Target, immunity protein 30 of a polymorphic toxin system from Micromonospora pisi: MVITSFRHIVTRVGEALEAQFPGVNYEEIEPDLRSLVAVVTGHPRHTADFEEEFISLLQSDNPGKTEILQYSMHLLRWPSVRAATENLLLVSDDPRAARTFERILEAFEPDWEDRDLFADFRS

Starting antibody Fv: VH: QVQLVQSGGGVVQPRRSLRLSCAASGFTSSKSVTHWVRQAPGKGLEWVAVIFDSGNKKYYADSVKGRFTVSRDNSKNTLYLQMNSLRAEDTSVYYCARYDVDISVPRAKPTASMTWGQGTLVTVSS VL: QPVLTQPPSASGSPGQRVTISCSGSSSKIGRLIVNWYQQLPGTAPKLLIYSHSNRPSGVPDRFSGSKSGTSASLAISGLQSEDEAVYYCAAFDYSIDYSQVFGGGTKLTVL

Computed backbone of the complex, before any changes:
């Protein structure tokens, strides 16, 4: 049930980003990103399941992959997801995939290039 | 059983060339990169280069840029380090070292392992 | 290129805990991916810790790694005579050019 809710939100963010061109702003998806993190933090007994979902997302083609992982990991900072992203980066032959992993890893730091795109993280 | 077997070392004069080989066997499907790392006698480790599985993505230490080239022959599962314009300071044991990330279980955390060749001594002396 | 600084030596008695530090330039180690290597005398190096704190299969849990914003550390608990080796930290800076750098190594002596 909670995993179904998680996946539904992930799909909805991906669809919103794919449907909008040009000029998608983060304010449109940020309510769903908040809801995603609230589902995760509200169900700590399912943390291992959510780790699997985030790791699966890293390896997917979901259009919202970068934004979902940046927002979620800036707040959650899970070592498991960080290590998975680092390992994928270190062996990534595809420049586009490598850049995606780099952008996700930057969000684990307090200050990072894309931070101000998210209203919730603006200072 | 996974293995890296190195060959091609020896004694050469300065400004000459040498090619090292690193033959891989026993590896299964995984994401990987292979590094060249060297160690001068009595000294620490120095990273030299990396080559990714496609053979198109390669990076070099500043100390060897323009002189050394990495390449791979996928039909032989063999990597090469071409060393040109050799200098006395290139004298080292050269290791190839393969970093593997296991992604075979898509939802599981990727895990890493590393396989080292036995090392090949290169001596550059006049 | 970042410079990684390690103490040149460390020592401990059997059963003790030893910590080996690895410091980068004053503020940058927090963005680096840090690995640790063990080199026993006369052998090739061995990966001991990857991505700051993860152990490959076959590495005992008495080896642990950590990172703070300014440094990384390798800890060895329950020190044993076979732990006598040179230990290297290495860092990968994904923000620049995928290059790596090794620290100078720390020679661990078991007393």
């Amino acid at each position: 049930m909670v995993i179904t809710s998680f996946r539904h939100i992930v799909t909805r963010v991906g669809e919103a980003l794919e449907a909008q061109f040009p000029g998608v702003n983060y304010e449109e998806i940020e309510p769903d990103l908040r809801s995603l993190v609230a589902v995760v933090t509200g169900h700590p007994r399912h943390t291992a399941d959510f780790e699997e979902e985030f790791i699966s997302l890293l390896q997917s083609d979901n259009p919202g992959k970068t934004e979902i992982l940046q927002y979620s990991m800036h707040l959650l900072r899970w070592p498991s997801v960080r290590a998975a992203t680092e390992n994928l980066l270190l062996v990534s032959d595809d420049p586009r995939a490598a850049r995606t992993f780099e952008r996700i890893l930057e969000a684990f730091e307090p200050d990072w290039e894309d931070r101000d795109l998210f209203a919730d993280f603006r200072s | 059983q996974v293995q890296l077997v190195q060959s091609g070392g020896g004694v050469v004069q300065p400004r000459r060339s040498l090619r090292l080989s690193c033959a891989a066997s026993g590896f299964t499907s995984s994401k990987s990169v292979t590094h060249w790392v060297r160690q001068a006698p009595g000294k620490g480790l120095e990273w030299v280069a990396v080559i990714f599985d496609s053979g198109n993505k390669k990076y070099y230490a500043d100390s060897v840029k323009g002189r050394f080239t990495v390449s791979r022959d996928n039909s032989k599962n063999t990597l090469y380090l071409q060393m040109n314009s050799l200098r006395a300071e290139d004298t080292s044991v050269y290791y190839c070292a393969r970093y593997d990330v296991d992604i075979s279980v898509p939802r599981a955390k990727p895990t890493a392992s590393m396989t080292w060749g036995q090392g090949t001594l290169v001596t550059v002396s006049s | 290129q970042p410079v990684l600084t390690q103490p040149p030596s460390a020592s401990g008695s059997p059963g003790q805990r030893v910590t080996i530090s690895c410091s980068g330039s004053s503020s940058k180690i927090g963005r680096l991916i840090v690995n640790w290597y063990q080199q026993l005398p006369g052998t090739a190096p061995k990966l001991l810790i990857y991505s700051h704190s993860n152990r490959p299969s076959g590495v005992p849990d008495r080896f642990s790694g950590s990172k703070s914003g300014t440094s990384a550390s390798l800890a060895i608990s329950g020190l044993q005579s076979e732990d006598e080796a040179v230990y290297y930290c290495a860092a990968f800076d994904y923000s620049i050019d995928y290059s790596q750098v090794f620290g100078g190594g720390t020679k661990l002596t078991v007393l």

The site is largely helical and includes a loop at target S92 and D93. Initially, the heavy chain covers V91 to D93, both chains meet N87 and L90, and the light chain also reaches E86, L89 and L105. Binder residues are marked heavy or light, unmarked residues are the target's, and numbering is sequential along each chain. All structures and binding outcomes are computed rather than measured.

In the first trial, light D97Y is predicted to boost binding. The CDR-L3 aspartate has no stable contact, whereas tyrosine lies against L89, L90 and A98 and hydrogen-bonds to the S92 backbone. Covering this nonpolar patch probably outweighs the hydrogen bonds lost from heavy K57 and light Y98. The variant becomes the running best.

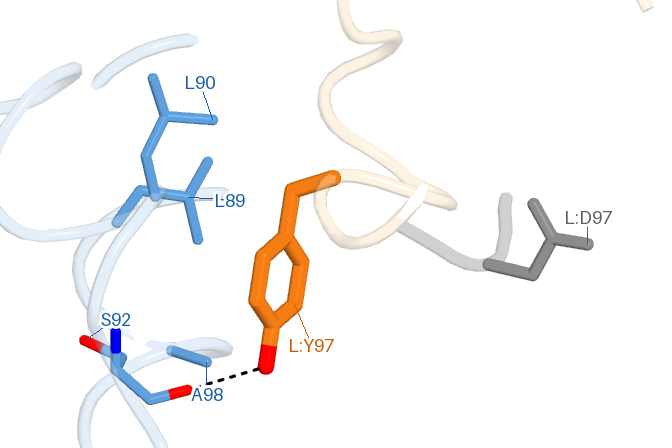
Light D97Y near target L89, L90, S92 and A98, with the old side chain gray, the new one orange and target residues blue. In every panel, a dashed line is a polar contact in that particular model; the description keeps to bonds found in a majority of the models.

Heavy K31M with V33W likely makes a much looser binder than the running best. In CDR-H1, the lysine rests on V91 and the valine grazes L90 and V91. The variant cannot be placed reliably, so crowding by tryptophan is only a possibility.

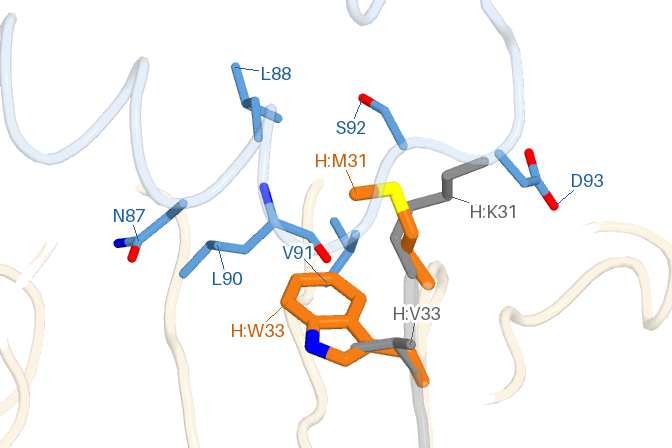
Heavy K31M and V33W, overlaid on the earlier pose near target L90 to D93.

With heavy S54Y and K109L in place, the target is predicted to be engaged far worse. The CDR-H2 serine hydrogen-bonds to D93 through side chain and backbone, and the CDR-H3 lysine touches I55. No dependable model of the complex emerges, though tyrosine may be too large for the serine's close polar fit.

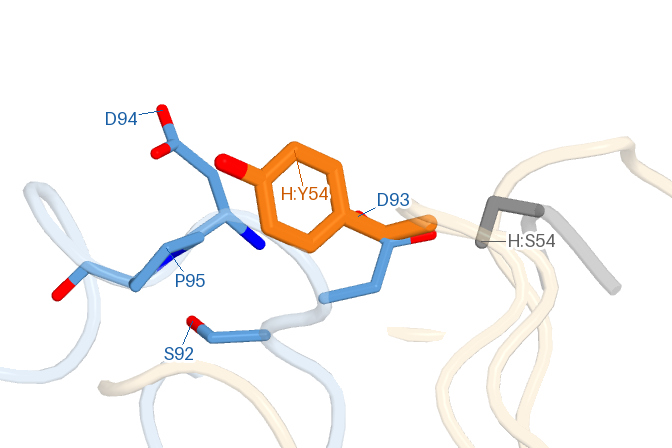
Heavy S54Y, overlaid on the earlier pose near target S92 to P95.

Heavy F52S, P106F and A112N with light S95D sharply reduce predicted binding. Heavy S52 trades the ring's packing on V91, S92 and D93 for a hydrogen bond to D93. Heavy F106 loses the backbone bond to Q59, and light D95 sets a negative charge beside E102. Any of these could outweigh the new bond from heavy N112 to N87.

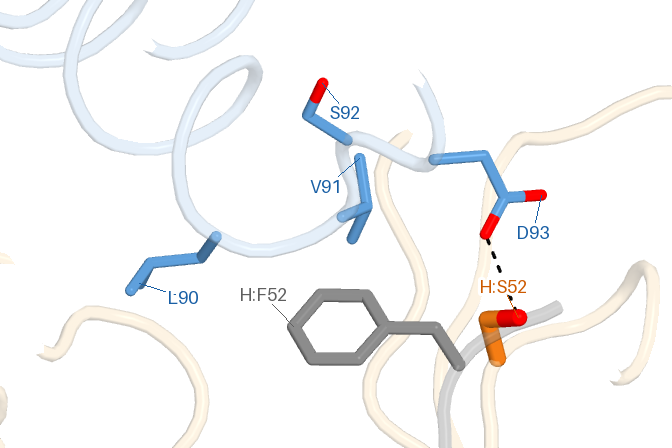
Heavy F52S near target L90 to D93.

Heavy V33I with F52Y likely loosens binding. The pose shifts, taking the ring from V91, S92 and D93 to E18 and A19, while heavy I33 just brushes E18. Hydrogen bonds to Q59 and E86 disappear. The original fit may leave little room for even these small enlargements.

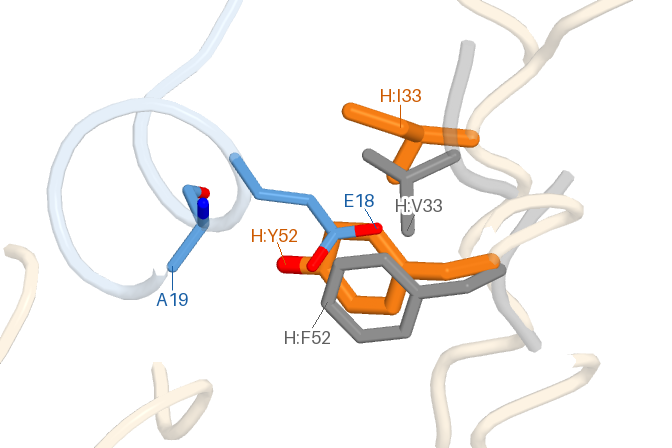
Heavy F52Y and V33I near target E18 and A19, with the old binder overlaid on the new pose.

With heavy A108P and P110V, the modelled binder engages the target better than the running best. Within CDR-H3, heavy P108 settles on E52 and I55, where alanine only skims I55 and Q59, and heavy V110 keeps A84 while giving up I55. Heavy K57 regains its bond to S92 and heavy I103 meets Q59, although heavy R107 loses its salt bridge to E53. Relocating the proline may shape the loop more suitably. Both substitutions are carried forward.

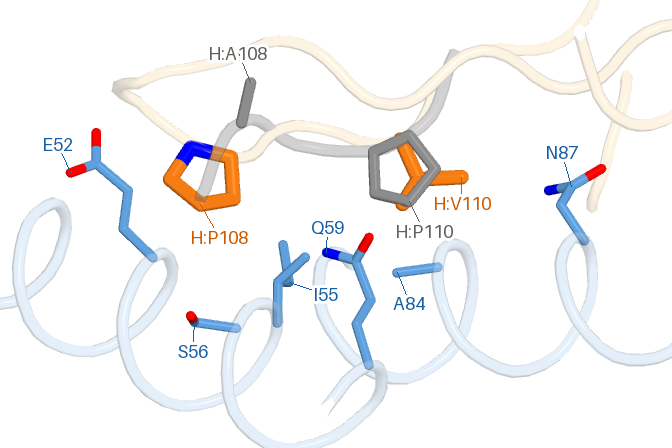
Heavy P110V and A108P near target E52, I55, Q59 and A84.

Light K28N with Y94R greatly reduces computed binding. Neither residue at light 28 holds a target contact. The CDR-L3 tyrosine hydrogen-bonds to R82 and E86 and leans on L89 and L105, but the arginine finds no lasting partner in this model. Light R31 also loses a salt bridge to E106, suggesting a wider disturbance.

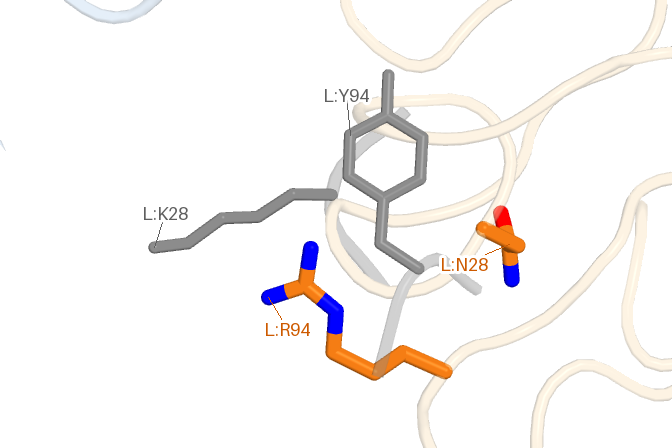
Light Y94R and K28N, with the old binder overlaid on the new pose and no target residue close enough to draw.

Heavy S54E with light F92L likely gives a far looser binder. They replace the serine bonded to D93 and the CDR-L3 ring on L90, and the resulting pose is too uncertain to interpret. Repulsion between glutamate and D93 is plausible, as is poorer coverage of L90.

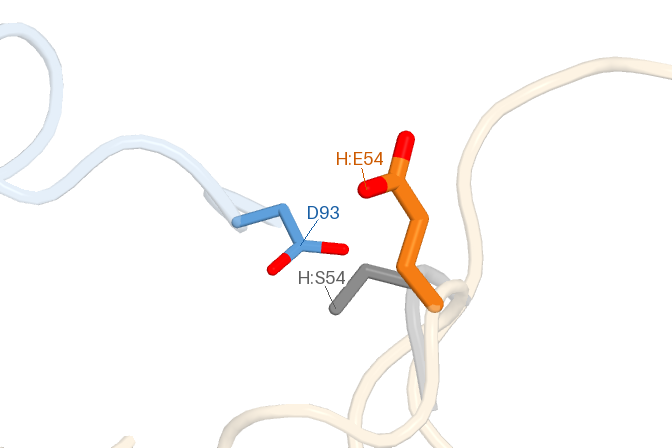
Heavy S54E, overlaid on the earlier pose beside target D93.

With heavy P108A and light Y94R, predicted engagement is worse than for the running best. Alanine retains the contacts with E52 and I55. Arginine now keeps L89 and L105, bonds to the L105 backbone and forms a salt bridge with E109, but replaces the tyrosine's hydrogen bonds with a like charge near R82. That exchange or a more flexible CDR-H3 could be responsible.

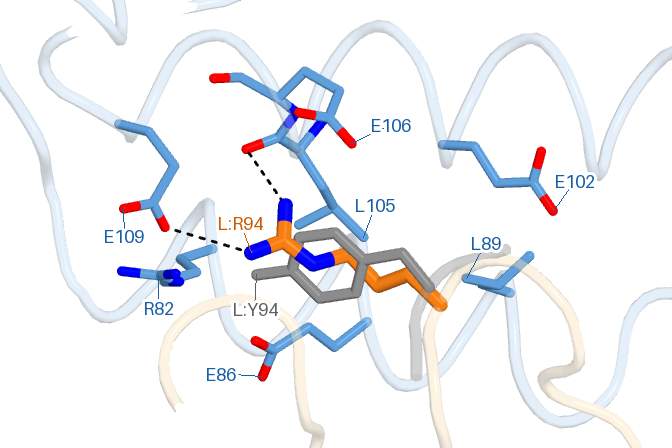
Light Y94R near target R82, E86, L89, L105 and E109.

Heavy F52I with light S51A strongly reduces predicted binding. They remove the ring over V91 to D93 and the CDR-L2 hydroxyl of a residue that hydrogen-bonds to E86 and N87. The model yields no trustworthy placement, and either loss might be the cause.

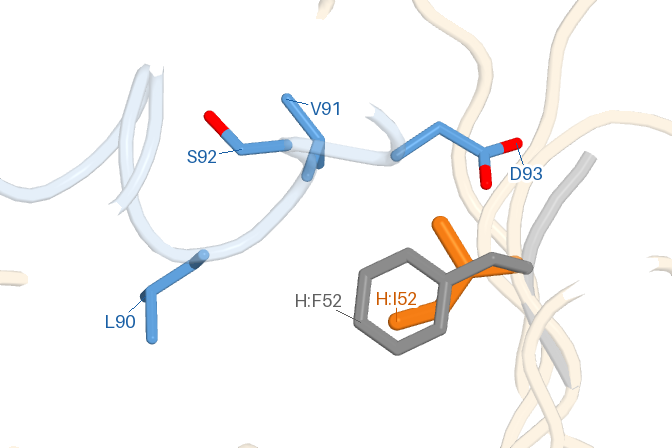
Heavy F52I, overlaid on the earlier pose near target L90 to D93.

Heavy D53N and D100T with light F92H and Y94R likely make a tighter binder. Heavy N53 gains a backbone hydrogen bond to D93, which the aspartate scarcely reaches, while heavy 100 remains without stable contact. Light H92 preserves packing on L90. Light R94 keeps L105 but loses the tyrosine's other contacts and lies near R82. Removing negative charge near an acidic surface may help. Since light Y94R also appears in variants predicted to be weaker, its own contribution is unresolved. All four substitutions enter the running best.

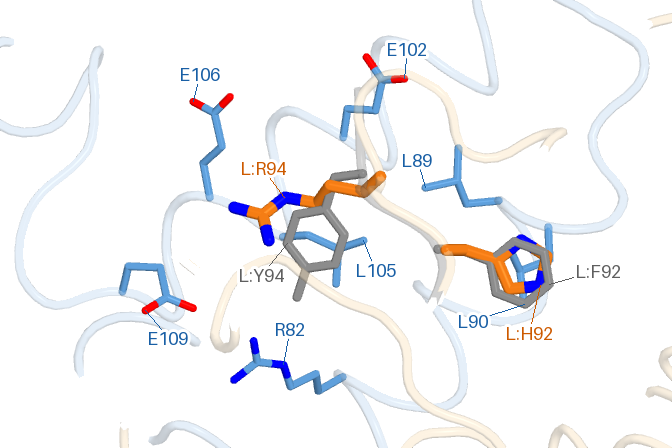
Light Y94R and F92H near target R82, L89, L90 and L105.

With heavy N56S and light N54F, the target is expected to be engaged better still. Heavy 56 has no persistent contact before or after. In CDR-L2, phenylalanine spreads across P79, S80 and A83, where asparagine only grazes A83. A flat ring suits these small side chains and is the likelier source of the gain, though it is not tested alone. Both are retained.

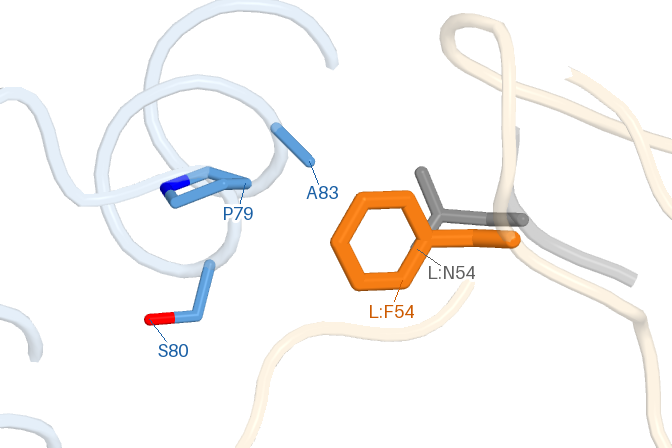
Light N54F near target P79, S80 and A83.

In this binder, heavy V110T reduces predicted binding. Both side chains rest on A84, and heavy I103 even gains contact with L88, so the contacts alone do not explain the decline. Threonine swaps a methyl for a hydroxyl at similar size, which suggests a preference for nonpolar surface here.

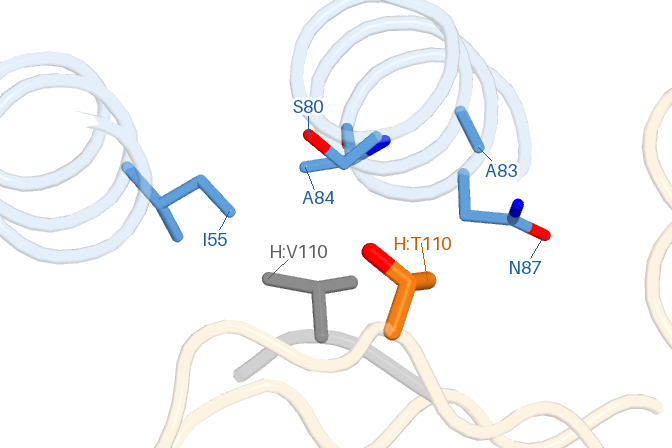
Heavy V110T near target I55, A84 and N87.

Heavy F52L, S54H and P108R with light R94F likely weaken the binder considerably. Heavy L52 no longer covers V91 and S92, heavy H54 keeps only the backbone hydrogen bond to D93, and heavy K57 releases S92 and D93. Heavy R108 still touches E52. Light F94 packs broadly on L89, E102, L105 and E106 but forfeits the arginine's salt bridge to E109. A poorer hold on the target loop may account for much of the drop.

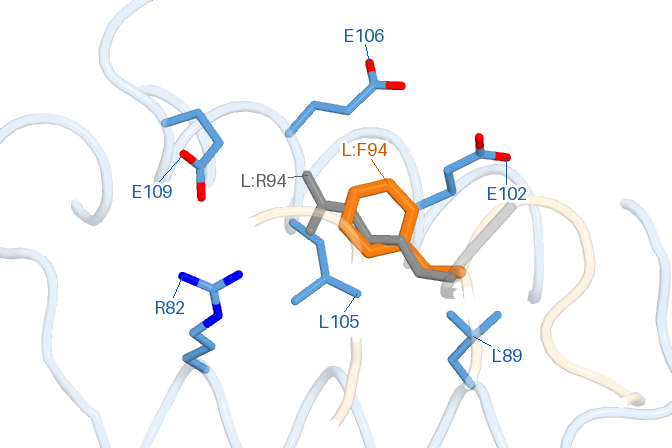
Light R94F near target L89, E102, L105, E106 and E109.

With heavy N53L, V101L and P108K and light F54L, modelled engagement is worse. Heavy L53 loses the bond to D93, and backbone-mediated bonds at heavy S54 and K57 go too. Heavy K108 contacts S56 instead of E52, and light L54 reaches only A83. Heavy L101 adds L88 to its contacts with N87 and V91, apparently without compensating.

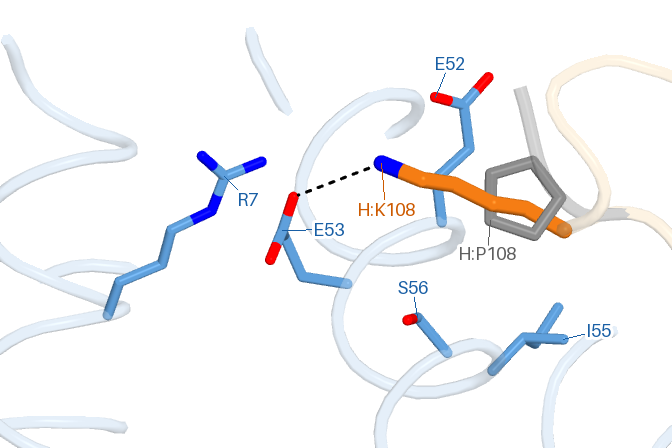
Heavy P108K near target E52, I55 and S56.

Heavy Y99F is predicted to leave binding essentially unaltered. The CDR-H3 ring stays on L90, losing its hydrogen bond to N87 and adding contact with V91. The hydroxyl therefore seems dispensable, or its loss is offset by packing. The running best keeps tyrosine.

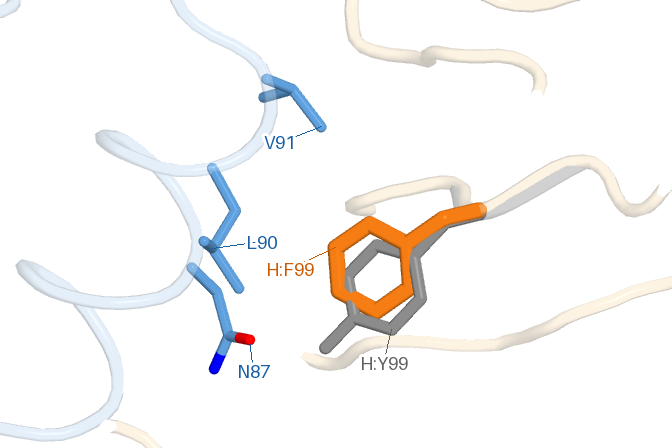
Heavy Y99F near target N87, L90 and V91.

The best design overall carries heavy D53N, N56S, D100T, A108P and P110V and light N54F, F92H, Y94R and D97Y. Its interface is modelled with confidence, and its predicted binding is far better than that of the start.

Final sequence: VH: QVQLVQSGGGVVQPRRSLRLSCAASGFTSSKSVTHWVRQAPGKGLEWVAVIFNSGSKKYYADSVKGRFTVSRDNSKNTLYLQMNSLRAEDTSVYYCARYTVDISVPRPKVTASMTWGQGTLVTVSS VL: QPVLTQPPSASGSPGQRVTISCSGSSSKIGRLIVNWYQQLPGTAPKLLIYSHSFRPSGVPDRFSGSKSGTSASLAISGLQSEDEAVYYCAAHDRSIYYSQVFGGGTKLTVL

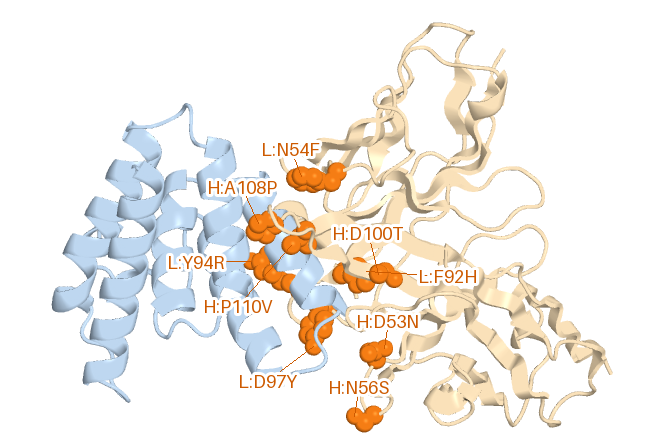
The final complex, with the target pale blue, the binder pale orange and side chains that differ from the start as orange spheres.

For this target, the predictions favor rings over the stretch from L89 to V91: tyrosine at light 97, tyrosine or phenylalanine at heavy 99, and phenylalanine at heavy 52. Around D93 they favor small, neutral hydrogen-bonding residues such as heavy N53 and S54, supported by heavy K57. The preferred design also places light S51 against E86 and N87, light F54 over P79 to A83, heavy P108 at E52 and nonpolar heavy V110 on A84. Light 94, between R82 and E109, accepts arginine in some combinations only. They disfavor a polar side chain at heavy 110 and combinations that replace heavy F52, enlarge heavy V33, or put bulk or negative charge at heavy 54. Apart from light 97 and heavy 99 and 110, these preferences rest on substitutions made in groups and remain tentative.